Interviewer: The target is a SnoaL-like domain-containing protein from Gammaproteobacteria, and the binder is a nanobody. The site is awkward: greasy and aromatic side chains lie on neighbouring strands, with charged groups among them. How does one surface satisfy both? Here are the starting sequences.
Target: MLSTLTHFHGAIGWKRRLLVLLAVVMAASSPLQADPAGNQAMAIQSGLDGEAARTAIAFQQALRDGNAETARRLLADDVYIYEGKGVERSADEYAHHHMPGDMAFLKSLSFTPLEHRVREAGDMAYSVAKTRLQGQYKGKDIDLISVETLVLARTGNGWKIVHIHWSHG
Starting nanobody: QVQLQESGGGLVQPGGSLRLSCAASGDVSNIFFMGWYRQSPGKQRELVATILSFGKTIHVYSVKGRFTISRENAKNAWYLQMNSLKPEDTGVYYCHAMLFSFGESWGQGTQVTVSS

Folding the sequences together gives this model.
């Protein structure tokens, strides 16, 4: 009754969370969501010209580039990061335990933006993004859609990410 | 649309307390997160506190430890408990909703006056 591949490979820890995501993505990468928006080659974009949007984009790029210093700097110290059944409740927790696995996973993949919208109002903002990830990781073919929600706040030292939710399918 | 109605403002002496309420109606399922802003005389409207859907709160430094934002989901209501009030807390307080539809909604504001 459990997802067969992901449960066997999903020991507790950051690598298991990454492996669970890969197995879930492979099982959930059914052709049923054949992403017609991605097939149109036109990304849905709005609100990308403000400083909150530049912060969101810089964070995404830092993860893809393996730039841990920049990625850490753009997170609020007490950021909450939710993915699957896991949560980190600080930037240091993410940076030391989860981020290296994310960066290793992303390193050899290509990224096709499907949607990126940012709404900024006063000192708060949020960003939603869908990205198609393709390539190979640890000998497995990857073809998944990553969905990201960020909440950002400006409270003195520029914009910082205060909340992340990631999902894949 | 989302409609927001503030209440609970008033005149209070320094060191006193007030509890502001914000009741939401209409398309309340479209609310992503809520916050309180204030506009002091002669200043721009500024964030005071916000509460995210999973319960994380953000309070600006000048009110941290004195103000507490909270939510009561059963009533579609949000609150700002304001303790140890100071004259510089004087202003019009606004409830603000950030919406999943990439819009926003503001209440009409409630006056808070802190004076001896």

Designer: The greasy part includes the target's Met124, Tyr126, Val151 and Val162, and the charges include Asp78, Arg117 and Arg119. A binder has to cover the first without stranding the second. The starting nanobody sets Phe33 and Phe102 against the greasy strands, pairs Lys56 with Asp78 and pairs Glu104 with Arg119. Everything we discuss, poses and verdicts alike, is computed from modelled interfaces; nothing has been measured.

Interviewer: The first trial has two mutations: valine in place of Phe32, in CDR1, and phenylalanine in place of Met98, in CDR3. True or false: relative to the starting design, they would favor binding.

Designer: True, by prediction, and both carry forward into the working design. Phe32 packs against the target's Tyr126, Thr149 and Val151; Val32 keeps only Tyr126. Phe98 holds Arg119, Ala121 and Tyr126 but gives up Met124. Two backbone hydrogen bonds to Tyr126, from residues 99 and 100, also vanish. The contacts don't explain the gain.

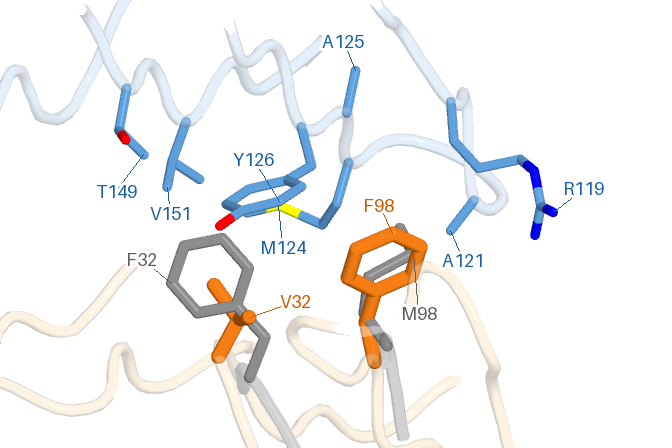
Valine in place of Phe32 and phenylalanine in place of Met98, near the target's Arg119, Tyr126 and Val151, with old side chains gray, new ones orange and target residues blue. Dashes in these pictures mark polar contacts in a single prediction; the text follows the consensus of the predictions, so the two can differ.

Interviewer: Next, in CDR2, phenylalanine in place of Leu52 and tyrosine in place of Phe54. Is that pair deleterious to binding?

Designer: Yes, strongly so by prediction, and the working design stands. Leu52 packs on the target's Val151 and His163, and Phe54 on His163. With the mutations, the model finds no dependable placement, so the new contacts can't be read. The larger ring at 52 may be hard to accommodate, but the pair hides which change matters.

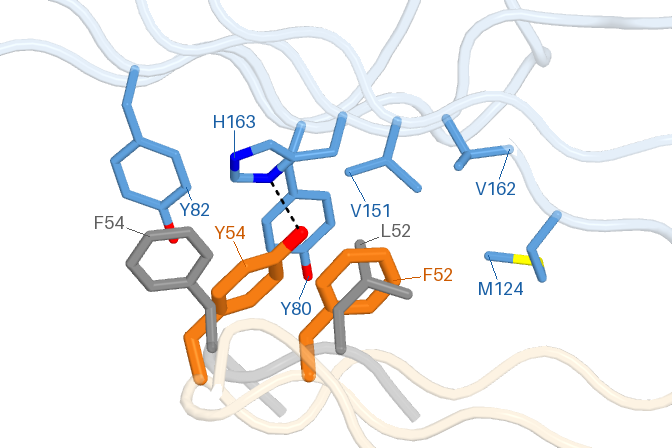
Phenylalanine in place of Leu52 and tyrosine in place of Phe54, near the target's Tyr82, Val151 and His163.

Interviewer: Now three in CDR3: tyrosine in place of Phe98, lysine in place of Phe100 and aspartate in place of Glu104. If I introduce them, does binding go down?

Designer: Yes, it is predicted to drop a long way, so none is kept. Phe98 and Phe100 both pack on the target's Tyr126, while Glu104 forms a salt bridge with Arg119. The variant's pose is too uncertain to show what replaces them. Charged Lys100 is probably a poor stand-in for an aromatic ring, and Asp104 keeps the charge on a shorter side chain.

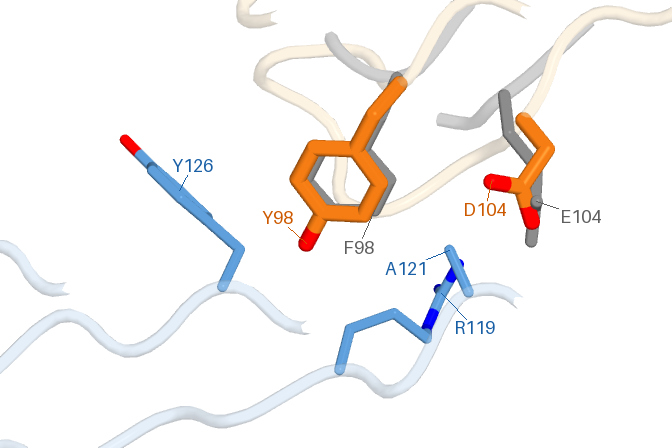
Tyrosine in place of Phe98 and aspartate in place of Glu104, laid onto the earlier pose near the target's Arg119, Ala121 and Tyr126.

Interviewer: Methionine in place of Leu52, with leucine in place of Glu104. Would that variant outcompete the working design?

Designer: No, plausibly it would lose, and the predicted gap is large. The working design is unchanged. Leu52 touches the target's Val151 and His163, and Glu104 bridges to Arg119. Leu104 has no charge, so it cannot make that bridge, a likely part of the cost. The variant's own contacts stay unresolved, and Met52 may contribute too.

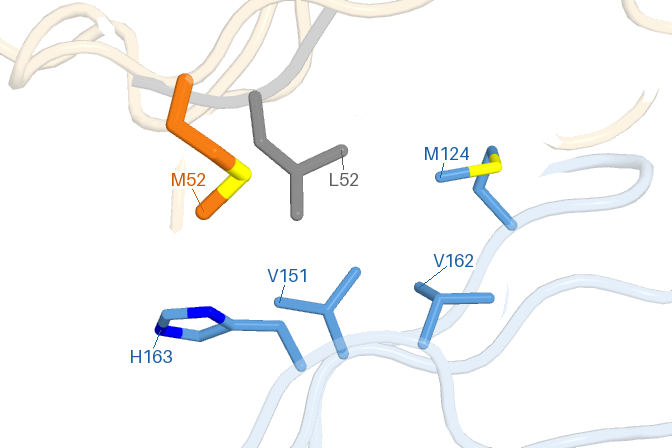
Methionine in place of Leu52, near the target's Met124, Val151, Val162 and His163.

Interviewer: I'd be thankful to know whether glycine in place of both Lys56 and Ile58, in CDR2, loses or gains affinity.

Designer: It loses affinity, heavily, in the prediction; both glycines are dropped. Lys56 makes a salt bridge with the target's Asp78 and hydrogen-bonds to its backbone, while Ile58 packs on Met124, Ala153 and Val162. Glycine has no side chain to do either job, which probably explains the fall, though no trustworthy pose emerges to confirm it.

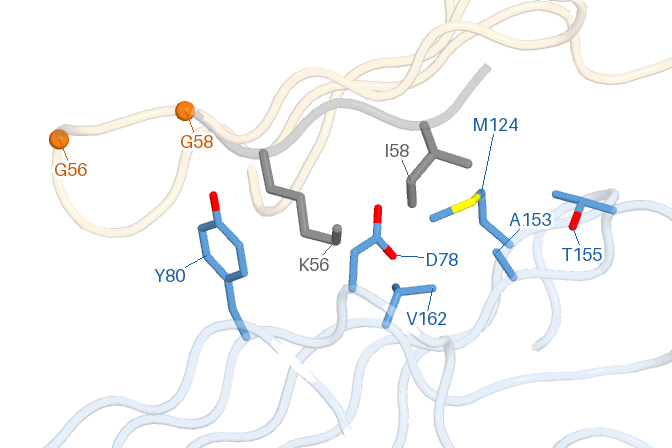
Glycine in place of Lys56 and Ile58, laid onto the earlier pose near the target's Asp78, Tyr80, Met124 and Val162.

Interviewer: Back to CDR3: methionine in place of Phe98 and phenylalanine in place of Leu99. True or false: this favors binding relative to the working design.

Designer: True, as predicted, and both mutations join the working design. Met98, the starting residue restored, packs on the target's Arg119 and Tyr126 but leaves Ala121. Leu99 has no steady contact, and Phe99 only grazes Tyr126. Elsewhere Phe33 gains Ala125 and Phe54 gains Tyr80, while Leu52 loses its firm contacts. That reshuffling offers no clear reason for the gain.

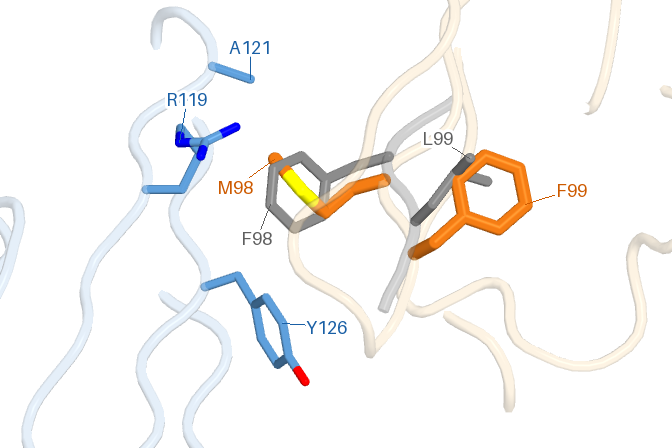
Methionine in place of Phe98 and phenylalanine in place of Leu99, near the target's Arg119, Ala121 and Tyr126.

Interviewer: Isoleucine in place of Phe33, in CDR1, plus phenylalanine in place of Ile58. Deleterious?

Designer: Yes, with a large predicted penalty, so the working design stays. Phe33 packs on the target's Met124, Ala125 and Val151; Ile58 packs on Met124 and Val162. Isoleucine is greasy but lacks the ring, and Phe58 is bulkier than what it replaces. Either could upset the fit, and the model gives no reliable arrangement to separate them.

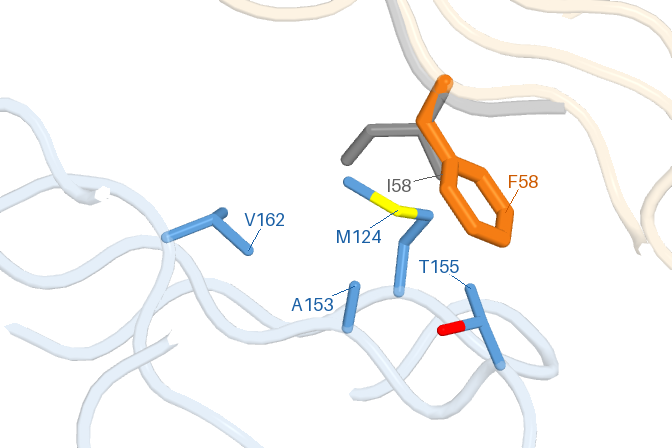
Phenylalanine in place of Ile58, laid onto the earlier pose near the target's Met124, Ala153, Thr155 and Val162.

Interviewer: If I introduce serine in place of Leu52 and leucine in place of Phe54, does binding go down?

Designer: Yes, far down by prediction, and neither is adopted. Leu52 now makes only light contact with the target's Met124, Val151, Val162 and His163, while Phe54 packs on Tyr80 and His163. Serine is smaller and polar, so it likely covers that greasy patch less well. Leu54's share is unknown, because the modelled placement is unreliable.

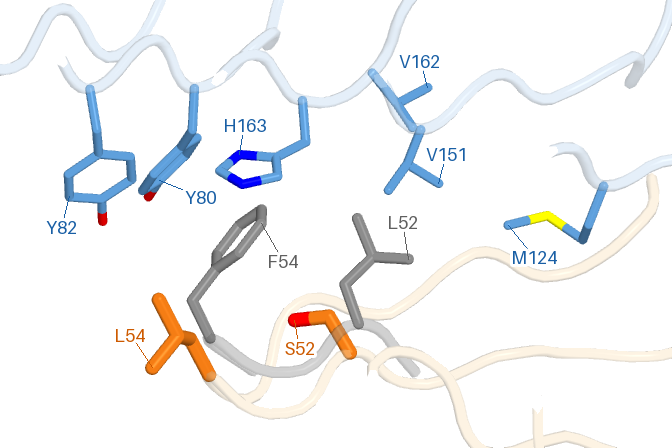
Leucine in place of Phe54 and serine in place of Leu52, laid onto the earlier pose near the target's Tyr80, Val151 and His163.

Interviewer: Valine in place of Phe33 and tryptophan in place of Phe100. Would that outcompete the working design?

Designer: No, plausibly it would lose by a wide predicted margin, and the working design holds. Phe33 covers the target's Met124, Ala125 and Val151. Phe100 packs on Tyr126 and gives it a backbone hydrogen bond. Val33 is smaller and has no ring, while Trp100 is larger; a poorer fit at either is plausible, but the new contacts are unresolved.

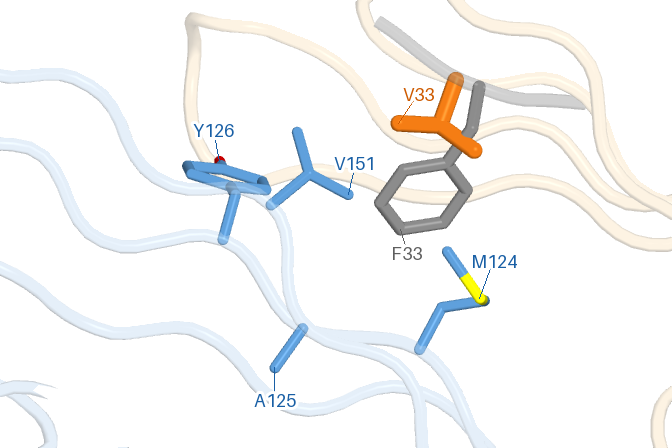
Valine in place of Phe33, near the target's Met124, Ala125, Tyr126 and Val151.

Interviewer: In CDR3, glycine in place of His96 and asparagine in place of Phe100. Does the variant lose or gain affinity?

Designer: It loses affinity in the prediction, plainly but less drastically, and isn't carried forward. His96 only grazes the target's Ala121, and Gly96 touches nothing steadily. Phe100's packing and backbone hydrogen bond to Tyr126 shrink to a light touch from Asn100. A small polar side chain probably covers that tyrosine poorly. Lys56 regains its hydrogen bond to Asp78's backbone, yet the total still falls.

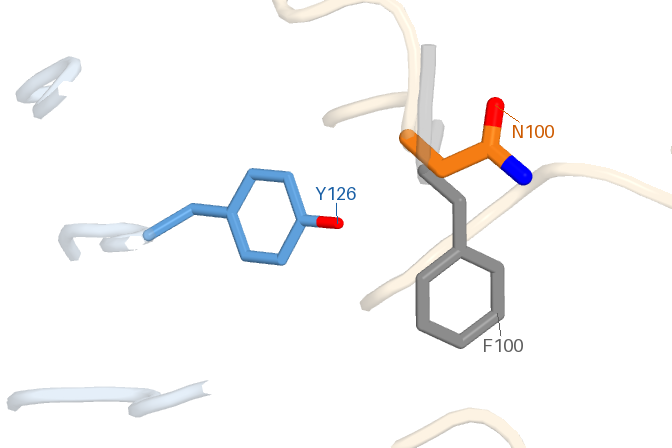
Asparagine in place of Phe100, near the target's Tyr126.

Interviewer: Three together: aspartate in place of Phe54, leucine in place of Phe100 and tyrosine in place of Phe102, the last also in CDR3. True or false: they favor binding.

Designer: False; they are predicted to disfavor it strongly, so all three are set aside. Asp54 packs on the target's Tyr82 and His163 and hydrogen-bonds to His163. Leu100 keeps both contacts with Tyr126. But Phe102's broad packing on Arg117, Val118, Arg119, Tyr126 and Val128 disappears with Tyr102, as does Glu104's salt bridge. Those losses fit the verdict, though the mutations aren't separated.

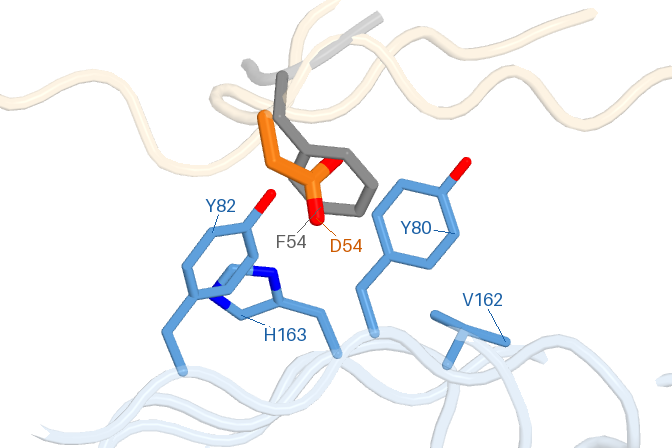
Aspartate in place of Phe54, near the target's Tyr80, Tyr82, Val162 and His163.

Interviewer: Methionine in place of Thr50, leucine in place of Lys56 and methionine in place of Phe102. Is this deleterious?

Designer: Yes, severely by prediction; the working design is unchanged. Thr50 packs on the target's Met124, Lys56 bridges to Asp78, and Phe102 anchors the Arg117-to-Val128 patch. Leu56 cannot pair with Asp78's charge, a probable cost. Met50 and Met102 may add their own, but no settled pose tells them apart.

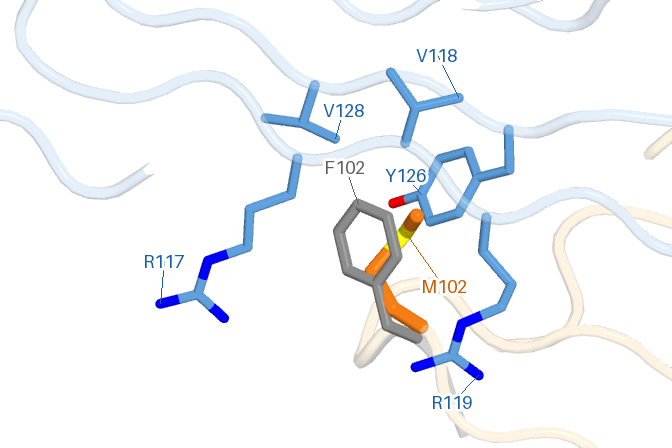
Methionine in place of Phe102, laid onto the earlier pose near the target's Arg117, Arg119, Tyr126 and Val128.

Interviewer: If I put threonine in place of Leu52 and valine in place of Phe102, does binding go down?

Designer: Yes, it drops plainly in the prediction, and neither is kept. Thr52 does well on paper, packing on the target's Val151 and His163 and hydrogen-bonding to His163. Val102, however, only brushes Arg119, and residue 100 loses its backbone hydrogen bond to Tyr126. Valine is probably too small to replace Phe102's coverage.

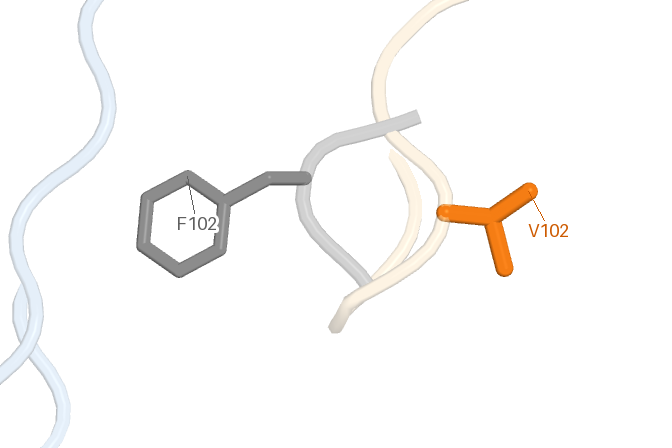
Valine in place of Phe102, with the old binder laid onto the new pose and no target residue close enough to be drawn.

Interviewer: Methionine in place of Phe54, with leucine in place of both Phe100 and Phe102. Would that outcompete the working design?

Designer: No, plausibly it would lose; the predicted decline is plain, and the working design stays. Met54 packs on the target's Tyr80, Tyr82 and His163. Leu100 barely reaches Tyr126. Leu102 keeps Arg117, Tyr126 and the backbone hydrogen bond to Arg119, but drops Val118 and Val128. Losing two aromatic rings beside Tyr126 may be the cost.

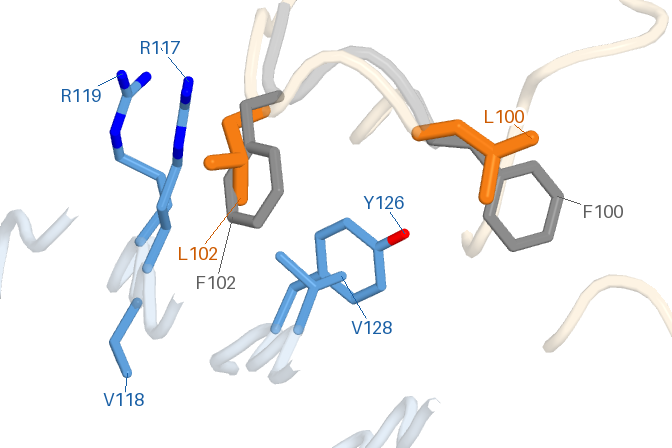
Leucine in place of Phe102 and Phe100, near the target's Arg117, Val118, Tyr126 and Val128.

Interviewer: Arginine in place of Phe33, histidine in place of Leu52 and tyrosine in place of Phe54. Does affinity rise or fall?

Designer: It falls sharply, according to the prediction, and nothing carries over. Phe33 sits on the target's Met124, Ala125 and Val151, a greasy setting where a charged arginine is likely unwelcome. Leu52's light contacts and Phe54's packing on Tyr80 and His163 are also put at risk, but the variant's placement is too doubtful to apportion blame.

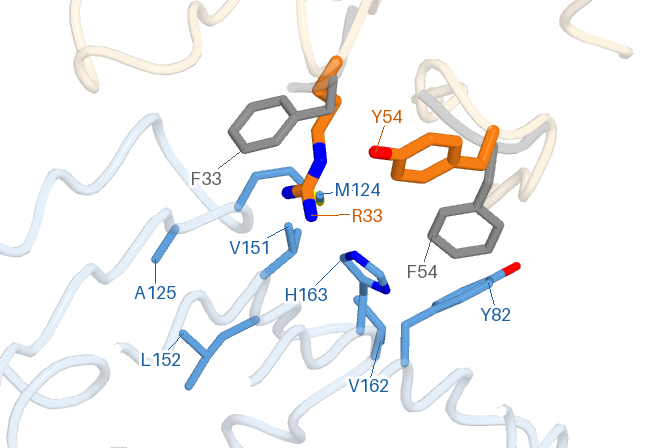
Arginine in place of Phe33 and tyrosine in place of Phe54, laid onto the earlier pose near the target's Tyr82, Met124, Val151 and His163.

Interviewer: Isoleucine in place of Val28 and leucine in place of Met34, both in CDR1, with asparagine in place of Phe54. True or false: this favors binding.

Designer: True, by prediction, and all three enter the working design. Residues 28 and 34 make no steady target contact before or after. Phe54 trades its packing on the target's Tyr80 and His163 for Asn54's hydrogen bond to Tyr82, and Lys56 regains one to Asp78's backbone. Those polar contacts may help, but the three mutations share the credit.

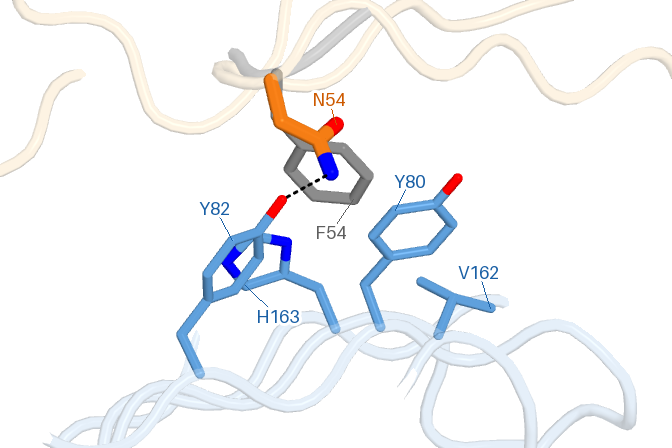
Asparagine in place of Phe54, near the target's Tyr80, Tyr82, Val162 and His163.

Interviewer: Phenylalanine in place of Val32, returning the starting residue, and arginine in place of Lys56. Deleterious?

Designer: Yes, strongly in the prediction, so Val32 and Lys56 remain. Phe32 actually adds the target's Val128 to Tyr126. Arg56 hydrogen-bonds to the backbones of Asp78 and Val162, but the salt bridge with Asp78 is gone even though the positive charge remains. Phe33 also leaves Ala125 and Val151. Those losses may outweigh the gains; the pair leaves the cause open.

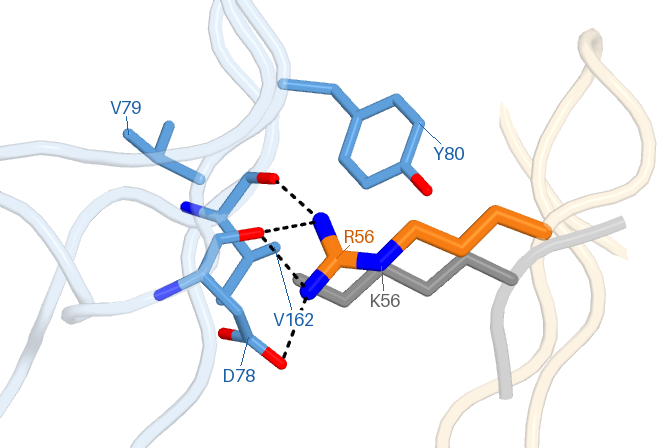
Arginine in place of Lys56, near the target's Asp78, Val79, Tyr80 and Val162.

Interviewer: Serine in place of Leu52 and arginine in place of Phe102. If I introduce both, does binding go down?

Designer: Yes, a large drop is predicted, and the working design stands. Phe102 packs on the target's Arg117, Arg119, Tyr126 and Val128. Arg102 would bring a positive charge towards two arginines, so repulsion is a reasonable suspicion. Ser52 also gives up Leu52's greasy bulk, and no firm pose separates the two effects.

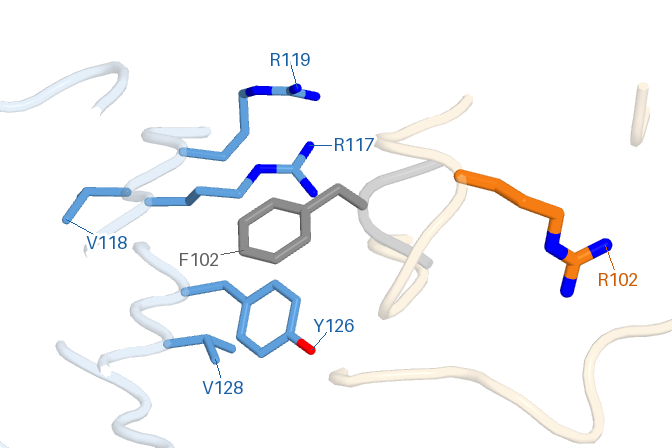
Arginine in place of Phe102, laid onto the earlier pose near the target's Arg117, Arg119, Tyr126 and Val128.

Interviewer: So which design comes out on top, and how does it differ from the start?

Designer: The best is the working design set by the trial with Asn54. Against the start it carries Ile28, Val32, Leu34, Asn54 and Phe99; Met98 is back to the original residue. It is predicted to bind far better than the start.
Best design: QVQLQESGGGLVQPGGSLRLSCAASGDISNIVFLGWYRQSPGKQRELVATILSNGKTIHVYSVKGRFTISRENAKNAWYLQMNSLKPEDTGVYYCHAMFFSFGESWGQGTQVTVSS

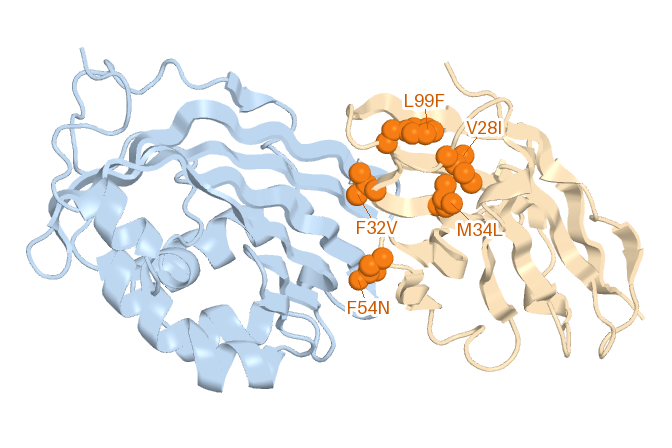
The whole final complex, with the target pale blue, the binder pale orange and the side chains that differ from the start as orange spheres.

Interviewer: What, then, does this target want from a binder?

Designer: The predictions favor phenylalanine at 102, across the target's Arg117, Arg119, Tyr126 and Val128. Tyrosine, methionine, valine, leucine and arginine there all sit in losing variants. They also favor phenylalanine at 33, over Met124, Ala125 and Val151, and at 100, against Tyr126. Lysine suits 56, where it pairs with Asp78; glycine, leucine and even arginine appear only in losers.

Keep the leucine at 52 and the isoleucine at 58: larger and smaller replacements alike belong to variants that fall. Glutamate at 104 is the safer choice opposite Arg119. Position 54 is more open. Asparagine, reaching Tyr82, is in the best design, so an aromatic ring isn't essential there. Valine at 32 looks favorable, and 98 accepts methionine or phenylalanine in improving variants.

Avoid stripping charge from 56 or 104, putting positive charge at 33 or 102, and shrinking the rings that cover the greasy strands. Hold all this with some doubt: every trial changes at least two residues, so no single mutation's effect is isolated.